# Side-chain edits in a nanobody designed against a Streptomyces transcriptional activator domain

The nanobody covered a largely helical surface, with an adjoining proline-containing loop, on a bacterial transcriptional activator domain-containing protein from Streptomyces. Every structure and outcome here was computed, and none was confirmed by experiment.

Target sequence: MRGRPFSGADLTWAAARIQEMLVRITDVAHTLATWHRTAPRPDLTAARRVVTRGLDIDDSAEILYQDWMLIENQAGNRAGVSAAYETLRTVNQRLEIGMEGETEKVFDTIMSRTAS

Starting nanobody: QVQLQESGGGLVQAGGSLRLSCAASGRTNSIFAMGWFRQAPGKEREFVATVEFIPDPTVYADFVKGRFTLSRDNAKNMVYLQMNSLKPEDTAVYYCGADVQNGNLWNEEYYDYWGQGTQVTVSS

Predicted starting complex, target first:
């Protein structure tokens, strides 16, 4: 690779490696955030930081927005729940994709419980 | 408006197995997690295991790791606790709880609804 131009196959290989890395980073962030918020003594600050760092790397990782909403709800931060949902909606609109059903369920369950 | 009904308790020899069931009814779409706690005579109620419905992680107390398995049937709003390699110290009343707050899974105070309990007795 060093000292010669990339070919089409080299660029395809590099893109595949980058995508695999993003999936691994997202998996790690989700796992760590889940551990922090489901621990016997939850550390919601650490959970939020892990999600934020994961989203800085891949802002389209919808599972991390689900984590973010749960973290903010557990912290009692209703504005944070709405912000996470709206941020994802904006990202999905830019990507021309729909919201996952599980994401809508997370948001609706949180908001309908507090609306009563 | 969530009702919980446990079943599956009983008497078993040490080393044996039991499967506890918990059926939820009522406003089940409000449930974030369902789990099991137990209380032996003269002791505080202690956490055993719980599963979140959204998303779907399962957490276990250290003392049951590897021996108990928690599973659920989303279509029937059922949660099952498979208890293997039972020991006399597992003898207790087992309670099913439901968390509708998205709270601390380990702390009974965040579980809003409870069943009546089912007795598990493990003889030596």
């Amino acid at each position: 690779m060093r000292g010669r131009p990339f070919s089409g196959a080299d660029l395809t290989w590099a893109a595949a490696r980058i995508q695999e890395m993003l999936v691994r980073i997202t998996d790690v962030a989700h796992t760590l955030a889940t551990w922090h918020r489901t621990a016997p003594r939850p550390d919601l600050t650490a959970a939020r930081r892990v999600v934020t760092r994961g989203l800085d790397i891949d802002d389209s990782a919808e599972i991390l927005y689900q984590d973010w909403m749960l973290i903010e709800n557990q912290a009692g931060n209703r504005a944070g729940v709405s912000a996470a949902y709206e941020t994802l909606r904006t990202v999905n609109q830019r990507l021309e994709i729909g919201m996952e059903g599980e994401t809508e369920k997370v948001f609706d369950t949180i908001m309908s419980r507090t609306a009563s | 408006q969530v009702q919980l009904q446990e079943s599956g308790g009983g008497l078993v020899q040490a080393g044996g197995s039991l499967r506890l069931s918990c059926a939820a009814s009522g406003r089940t779409n409000s449930i974030f997690a369902m789990g099991w706690f137990r209380q032996a005579p003269g002791k505080e109620r202690e956490f055993v295991a719980t599963v979140e419905f959204i998303p779907d992680p399962t957490v276990y107390a250290d003392f049951v790791k590897g021996r108990f398995t928690l599973s659920r049937d989303n279509a029937k709003n059922m949660v099952y606790l498979q208890m293997n390699s039972l020991k006399p110290e597992d003898t207790a009343v087992y309670y099913c709880g439901a968390d509708v707050q998205n709270g601390n899974l380990w702390n009974e105070e965040y579980y809003d609804y409870w069943g009546q309990g089912t007795q598990v007795t493990v003889s030596s």

Numbering is sequential along each chain and follows no antibody scheme. Initially, binder F32 in CDR1 lay against target L70, T109 and I110. In CDR2, E52 formed a salt bridge with target R37, while I54, P55 and P57 made packing contacts. CDR3 reached target N73, R113 and the stretch from T38 to P42. Each mutant was made from, and compared with, the best design so far, called the parent. All edits were to the binder.

## 1. N29->T and F32->I

In summary, N29->T with F32->I was a predicted setback. Position 29 only grazed target T109 with either side chain. Isoleucine at 32 kept target T109 but lost L70 and I110, suggesting that it could not span the patch covered by the ring, although neither edit was tested alone.

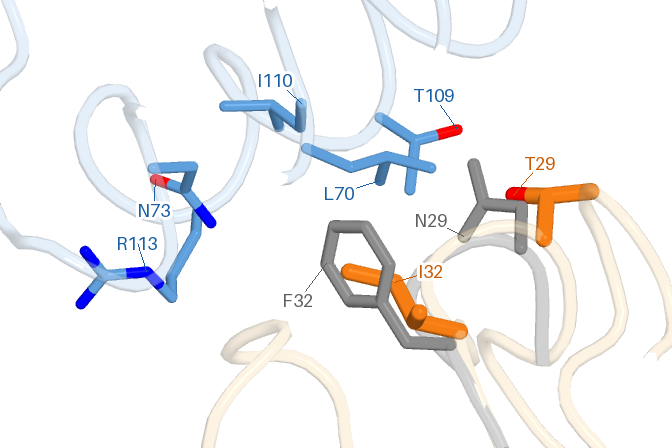
F32->I and N29->T, with old side chains gray, new ones orange, and target residues including L70, T109 and I110 blue. The close-ups each come from a single predicted structure, whose polar contacts are dashed; the description keeps to bonds found in a majority of the models.

## 2. S30->Q and V100->Q

As for S30->Q with V100->Q, predicted binding was essentially unaffected. Serine 30 had brushed target T109, whereas glutamine hydrogen-bonded to target S112. Position 100 kept its bond to target R113, made through the binder backbone. The added hydrogen bond brought no evident net benefit, and the parent stayed.

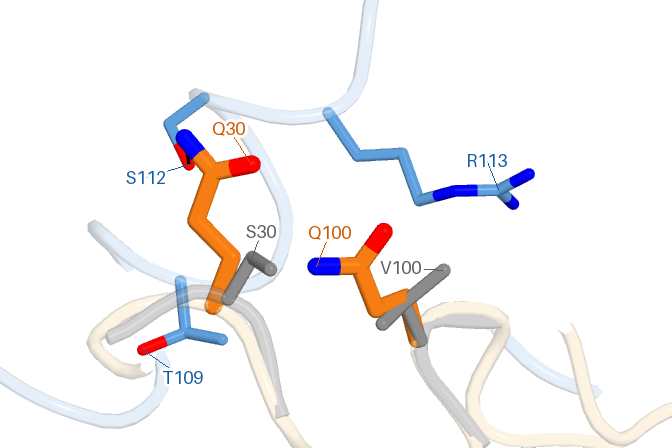
S30->Q and V100->Q beside target T109, S112 and R113.

## 3. F32->Y and I54->V

In our computations, F32->Y with I54->V was predicted to weaken binding. Tyrosine retained target L70 but lost T109 and I110, and the shorter valine retained target V106 but lost K105. Binder N102 also switched its hydrogen bond from target N73 to the L70 backbone. Reduced packing at either edited position could explain the decline.

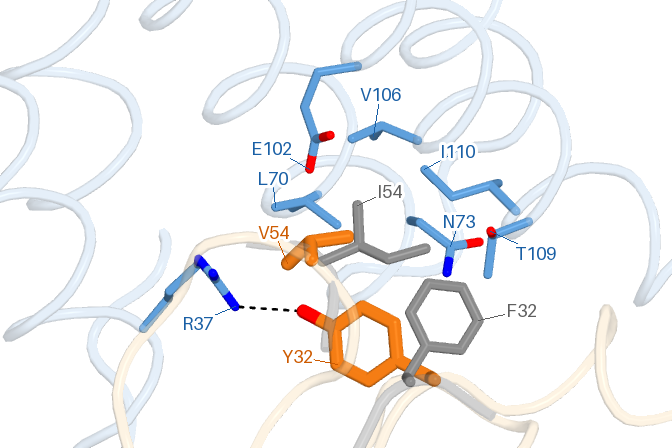
F32->Y and I54->V with target L70, V106, T109 and I110.

## 4. N102->R and G103->I

The prediction for N102->R with G103->I was a large setback. In the parent's CDR3, N102 hydrogen-bonded to target N73, and G103 lightly touched target Q74. The mutant could not be placed reliably on the target, so no new contacts were available to explain the loss.

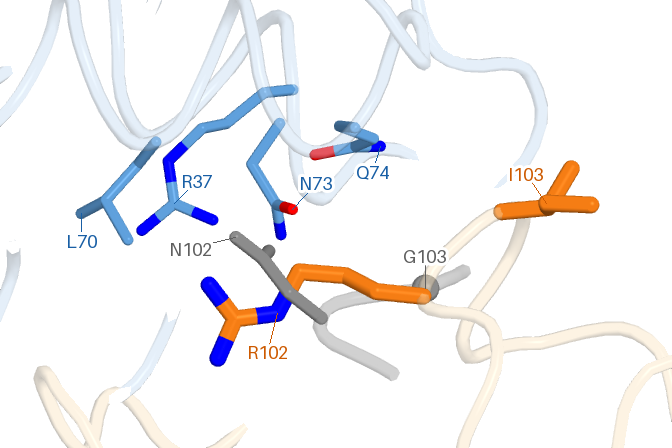
N102->R and G103->I with target R37, L70, N73 and Q74.

## 5. P57->V

With P57->V, predicted binding improved, and this mutant became the parent. Valine rested against target T34 as proline had, while nearby binder P55 gained contact with target H30. Because proline restricts the backbone, its replacement may have let CDR2 settle more favorably while preserving a nonpolar contact.

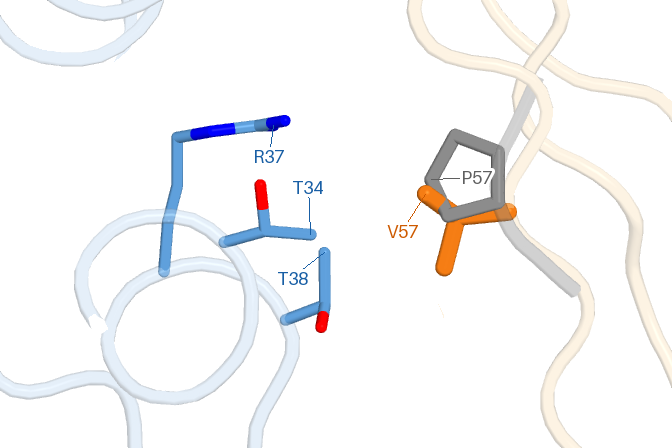
P57->V beside target T34, R37 and T38.

## 6. F32->D and G103->S

F32->D with G103->S was predicted to weaken binding greatly. Aspartate gave up the ring's contacts with target L70, T109 and I110 for packing and a salt bridge with R113. Position 103 still only skimmed target Q74. Binder P55 moved from target H30 to L70, and binder Q101 lost the backbone hydrogen bond it made to target N73 in the parent. The ion pair probably could not compensate for the lost hydrophobic packing.

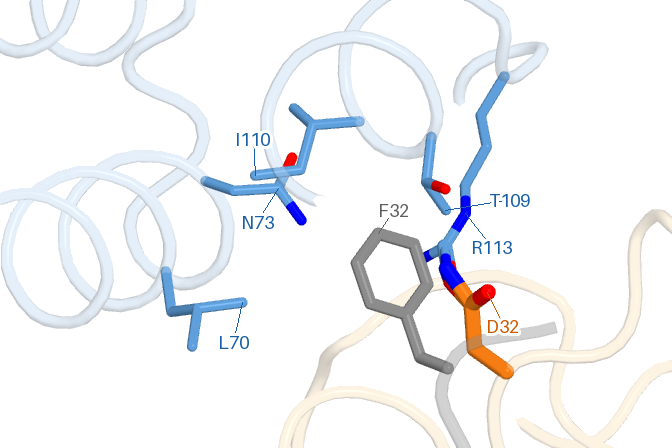
F32->D with target L70, T109, I110 and R113.

## 7. I54->Y and N102->I

Taken together, I54->Y and N102->I were a predicted setback. Tyrosine preserved the contacts with target K105 and V106. Isoleucine 102 packed against target N73 and Q74, which this parent's asparagine had only brushed. Binder P55 again shifted from target H30 to L70, and binder Q101 lost its bond to target N73. These indirect changes may have outweighed the added packing.

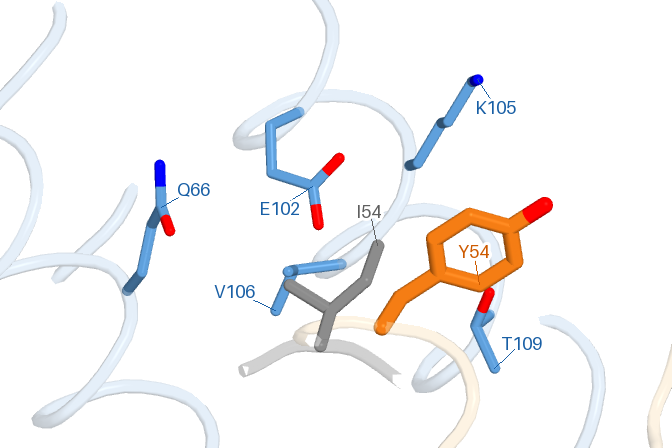
I54->Y near target E102, K105, V106 and T109.

## 8. I54->L and Q101->E

In the case of I54->L with Q101->E, modelled binding was about the same. Leucine kept target K105 and V106 and also reached E102. Glutamate 101 lost both the backbone hydrogen bond to target N73 and the packing against target R113. A gain and a loss may have cancelled, or both may have mattered little. The parent was retained.

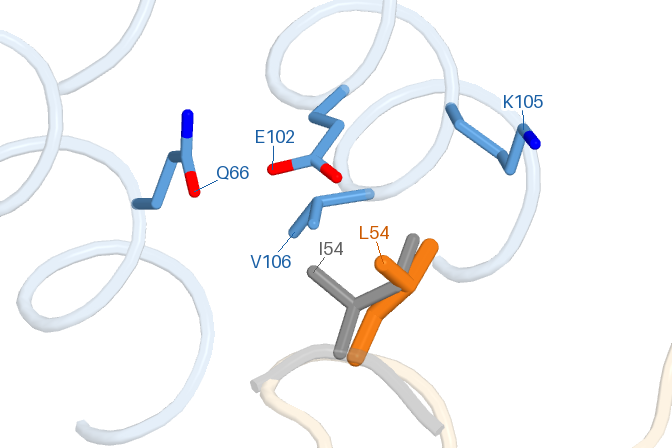
I54->L beside target Q66, E102, K105 and V106.

## 9. I54->L and G103->I

Our computations predicted that I54->L with G103->I would strengthen binding, and both edits were carried forward. Leucine again added target E102 to K105 and V106. Where glycine had scarcely met target Q74, isoleucine packed against it and formed a hydrogen bond through its own backbone. The contrast with mutant 8 suggested a contribution from these Q74 contacts, but neither edit was isolated.

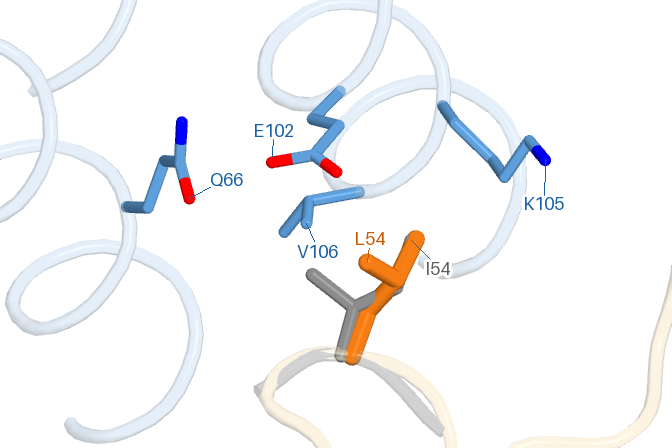
I54->L with target Q66, E102, K105 and V106.

## 10. N102->D

N102->D amounted to a neutral change in the prediction and was not kept. Asparagine had made glancing contacts with target R37, L70, N73 and Q74, whereas aspartate formed a salt bridge with R37. That arginine already had a partner in binder E52, so another carboxylate may have gained little over remaining in water.

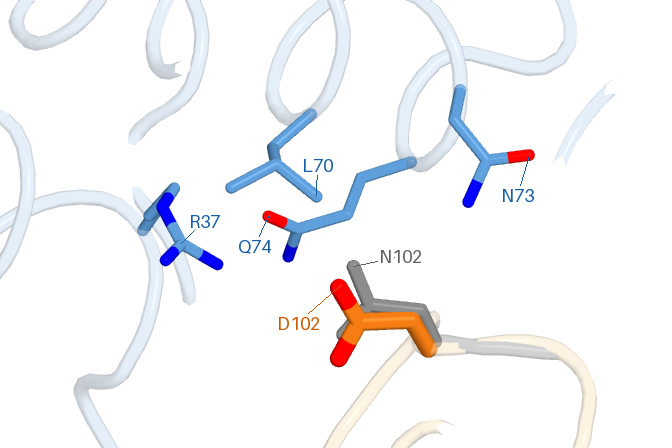
N102->D among target R37, L70, N73 and Q74.

## 11. P55->L and N102->L

With P55->L and N102->L, predicted binding suffered. Position 55 exchanged target H30 for L70, and position 102 went from light contacts to packing against target Q74, which binder I103 ceased to pack against. Binder L54 traded target E102 and K105 for T109, and binder F32 gained target R113. The new leucines seemed to redistribute packing at their neighbors' expense.

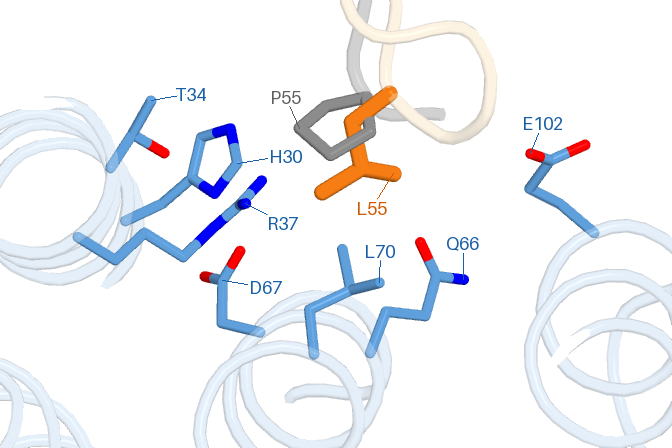
P55->L near target H30, R37, D67 and L70.

## 12. M34->I and P55->Q

M34->I with P55->Q was predicted to strengthen binding, and this mutant became the parent. Proline 55 had rested on target H30, whereas glutamine hydrogen-bonded to target R37 and D67 and lay against L70. Its amide can both accept and donate hydrogen bonds, which suits these oppositely charged partners. Binder V57 gained target T38, while binder L54 lost target E102. Binder position 34 had no persistent target contact before or after, but an effect from within the nanobody could not be excluded.

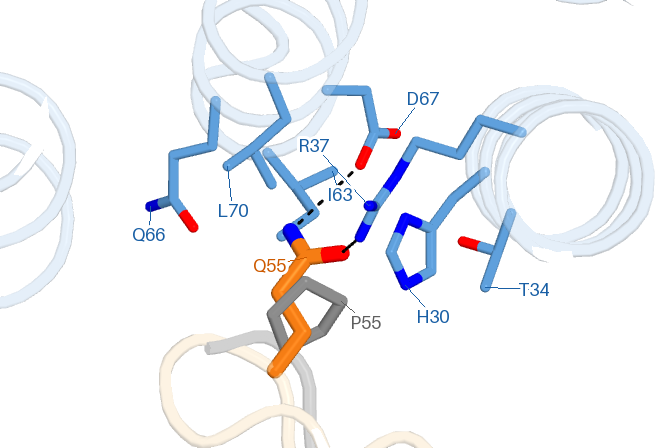
P55->Q with target H30, R37, D67 and L70.

## 13. L54->S

The computed result for L54->S was a setback. Leucine had covered target K105, V106 and T109, whereas serine contacted target L70 instead. Binder I103 also lost its packing against target Q74. This single edit suggested that position 54 needed enough nonpolar bulk to cover the target's valine and the aliphatic part of its lysine.

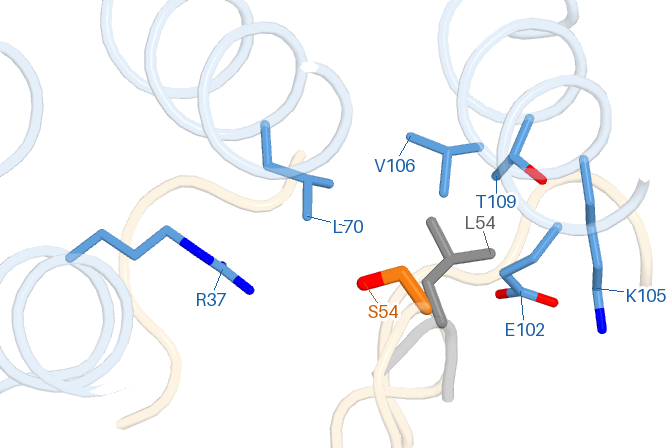
L54->S with target L70, K105, V106 and T109.

## 14. R27->Y

As for R27->Y, predicted binding was essentially unaffected, and the edit was not kept. Both side chains only grazed target S112, consistent with a peripheral CDR1 position where exchanging a charge for a ring mattered little.

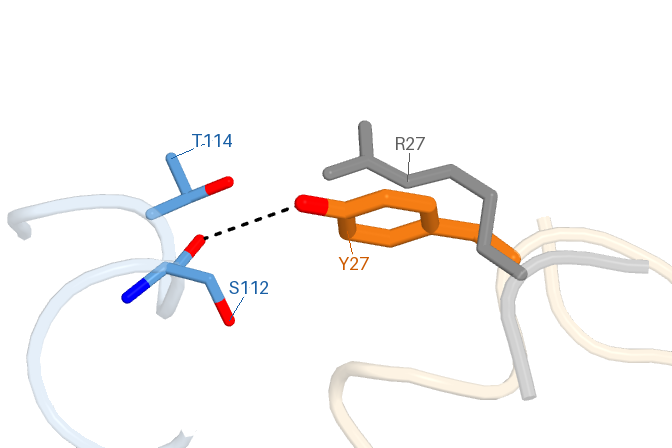
R27->Y near target S112 and T114.

## 15. N29->Q

In our computations, N29->Q was predicted to leave binding about unchanged, so the parent stayed. Like asparagine, glutamine made only marginal contact with target T109. Lengthening the amide side chain found no new partner.

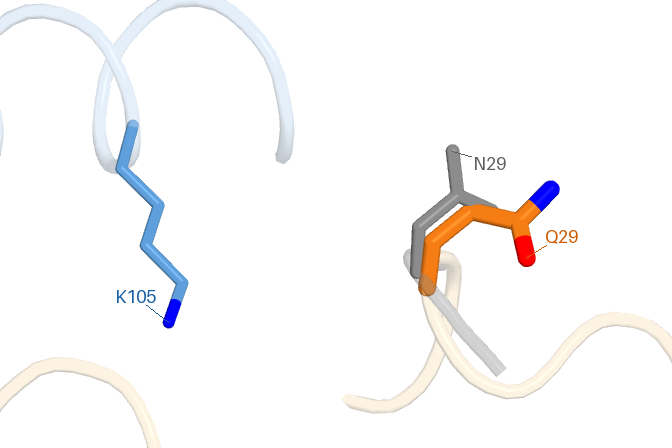
N29->Q shown with target K105.

## 16. E52->Y and N104->Y

In summary, E52->Y with N104->Y was a large predicted setback. Tyrosine 52 lay against target T38 in place of the salt bridge to R37. Asparagine 104 had hydrogen-bonded to the backbone of target P40 and packed against P42, but tyrosine made no lasting contact. Binder Q101 also lost its bond to target N73. The missing polar interactions probably explained the decline, though each edit's share was unknown.

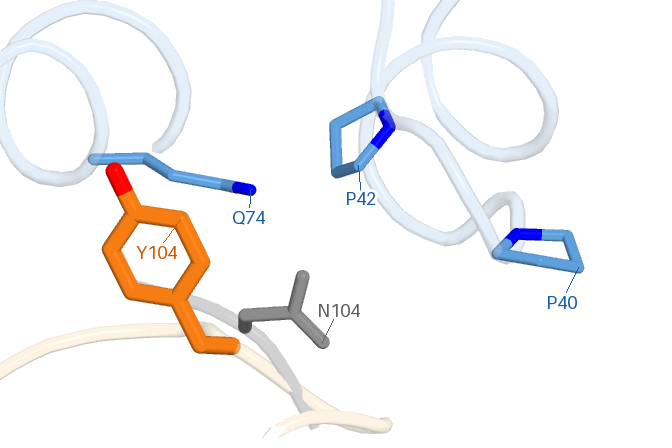
N104->Y with target P40, P42 and Q74.

## 17. F32->R and V100->L

In the case of F32->R with V100->L, modelled binding suffered. Arginine replaced the ring's packing against target T109 and I110 with hydrogen bonds to their backbones and to target N73. Position 100 lost its faint contact with target R113, and binder L54 left target K105 and V106 for L70. As in mutant 6, polar contacts at position 32 appeared to be a poor substitute for nonpolar packing.

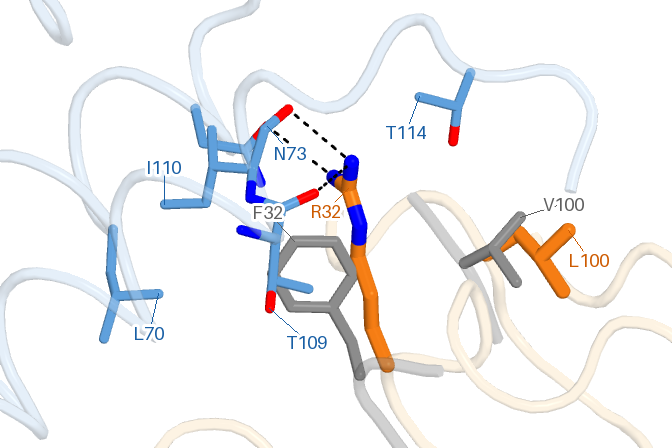
F32->R and V100->L near target L70, N73, T109 and I110.

## 18. N29->F and N104->D

N29->F with N104->D was predicted to weaken binding. Position 29 remained marginal, brushing target S112 as well as T109. Aspartate 104 kept target P42, but its hydrogen bond went to the backbone of target R41 instead of P40. Unlike asparagine, a charged aspartate side chain cannot donate to a backbone carbonyl, which may have mattered, although the edits were not separated.

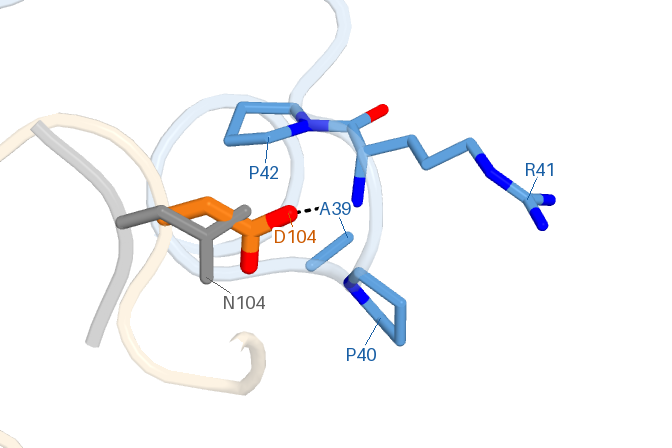
N104->D beside target A39, P40, R41 and P42.

## The final design and what the target favors

The best design was mutant 12, which carried M34->I, I54->L, P55->Q, P57->V and G103->I. It was predicted to bind far better than the starting nanobody, and its interface was modelled with confidence.

Final nanobody: QVQLQESGGGLVQAGGSLRLSCAASGRTNSIFAIGWFRQAPGKEREFVATVEFLQDVTVYADFVKGRFTLSRDNAKNMVYLQMNSLKPEDTAVYYCGADVQNINLWNEEYYDYWGQGTQVTVSS

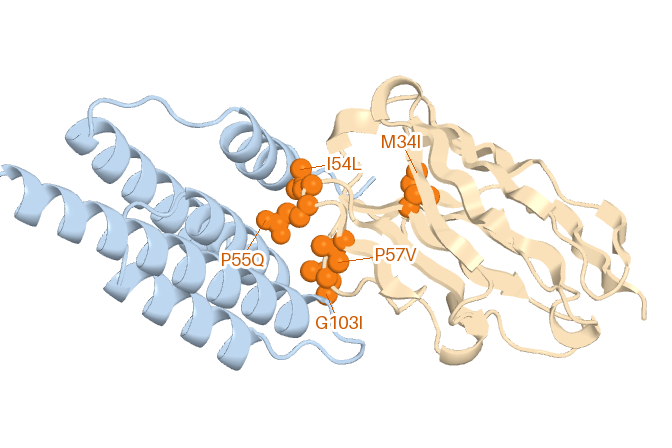
The whole final complex, with the target pale blue, the binder pale orange and side chains that differ from the start as orange spheres.

The predictions favored nonpolar side chains against the target helices: phenylalanine at binder position 32 for target T109 and I110, leucine at 54 for target K105, V106 and T109, and valine at 57 for target T34 and T38. Isoleucine at 103 fitted against target Q74, though it fared poorly when paired with N102->R. Binder L105 and W106, never edited, covered target T38 to P40.

The favored polar groups had specific partners: glutamate at binder position 52 for target R37, glutamine at 55 for target R37 and D67, and asparagine at 104 for the target P40 backbone. The binder backbone at 101 and 103 bonded to target N73 and Q74, respectively.

The predictions argued against serine at binder position 54 and, on the evidence of paired edits only, against replacing binder F32, E52 or N104 or enlarging N102. Edits at peripheral binder positions 27, 29 and 30 showed no benefit. A new hydrogen bond or salt bridge did not ensure better predicted binding, and the favored mutants added contacts while leaving most existing ones intact.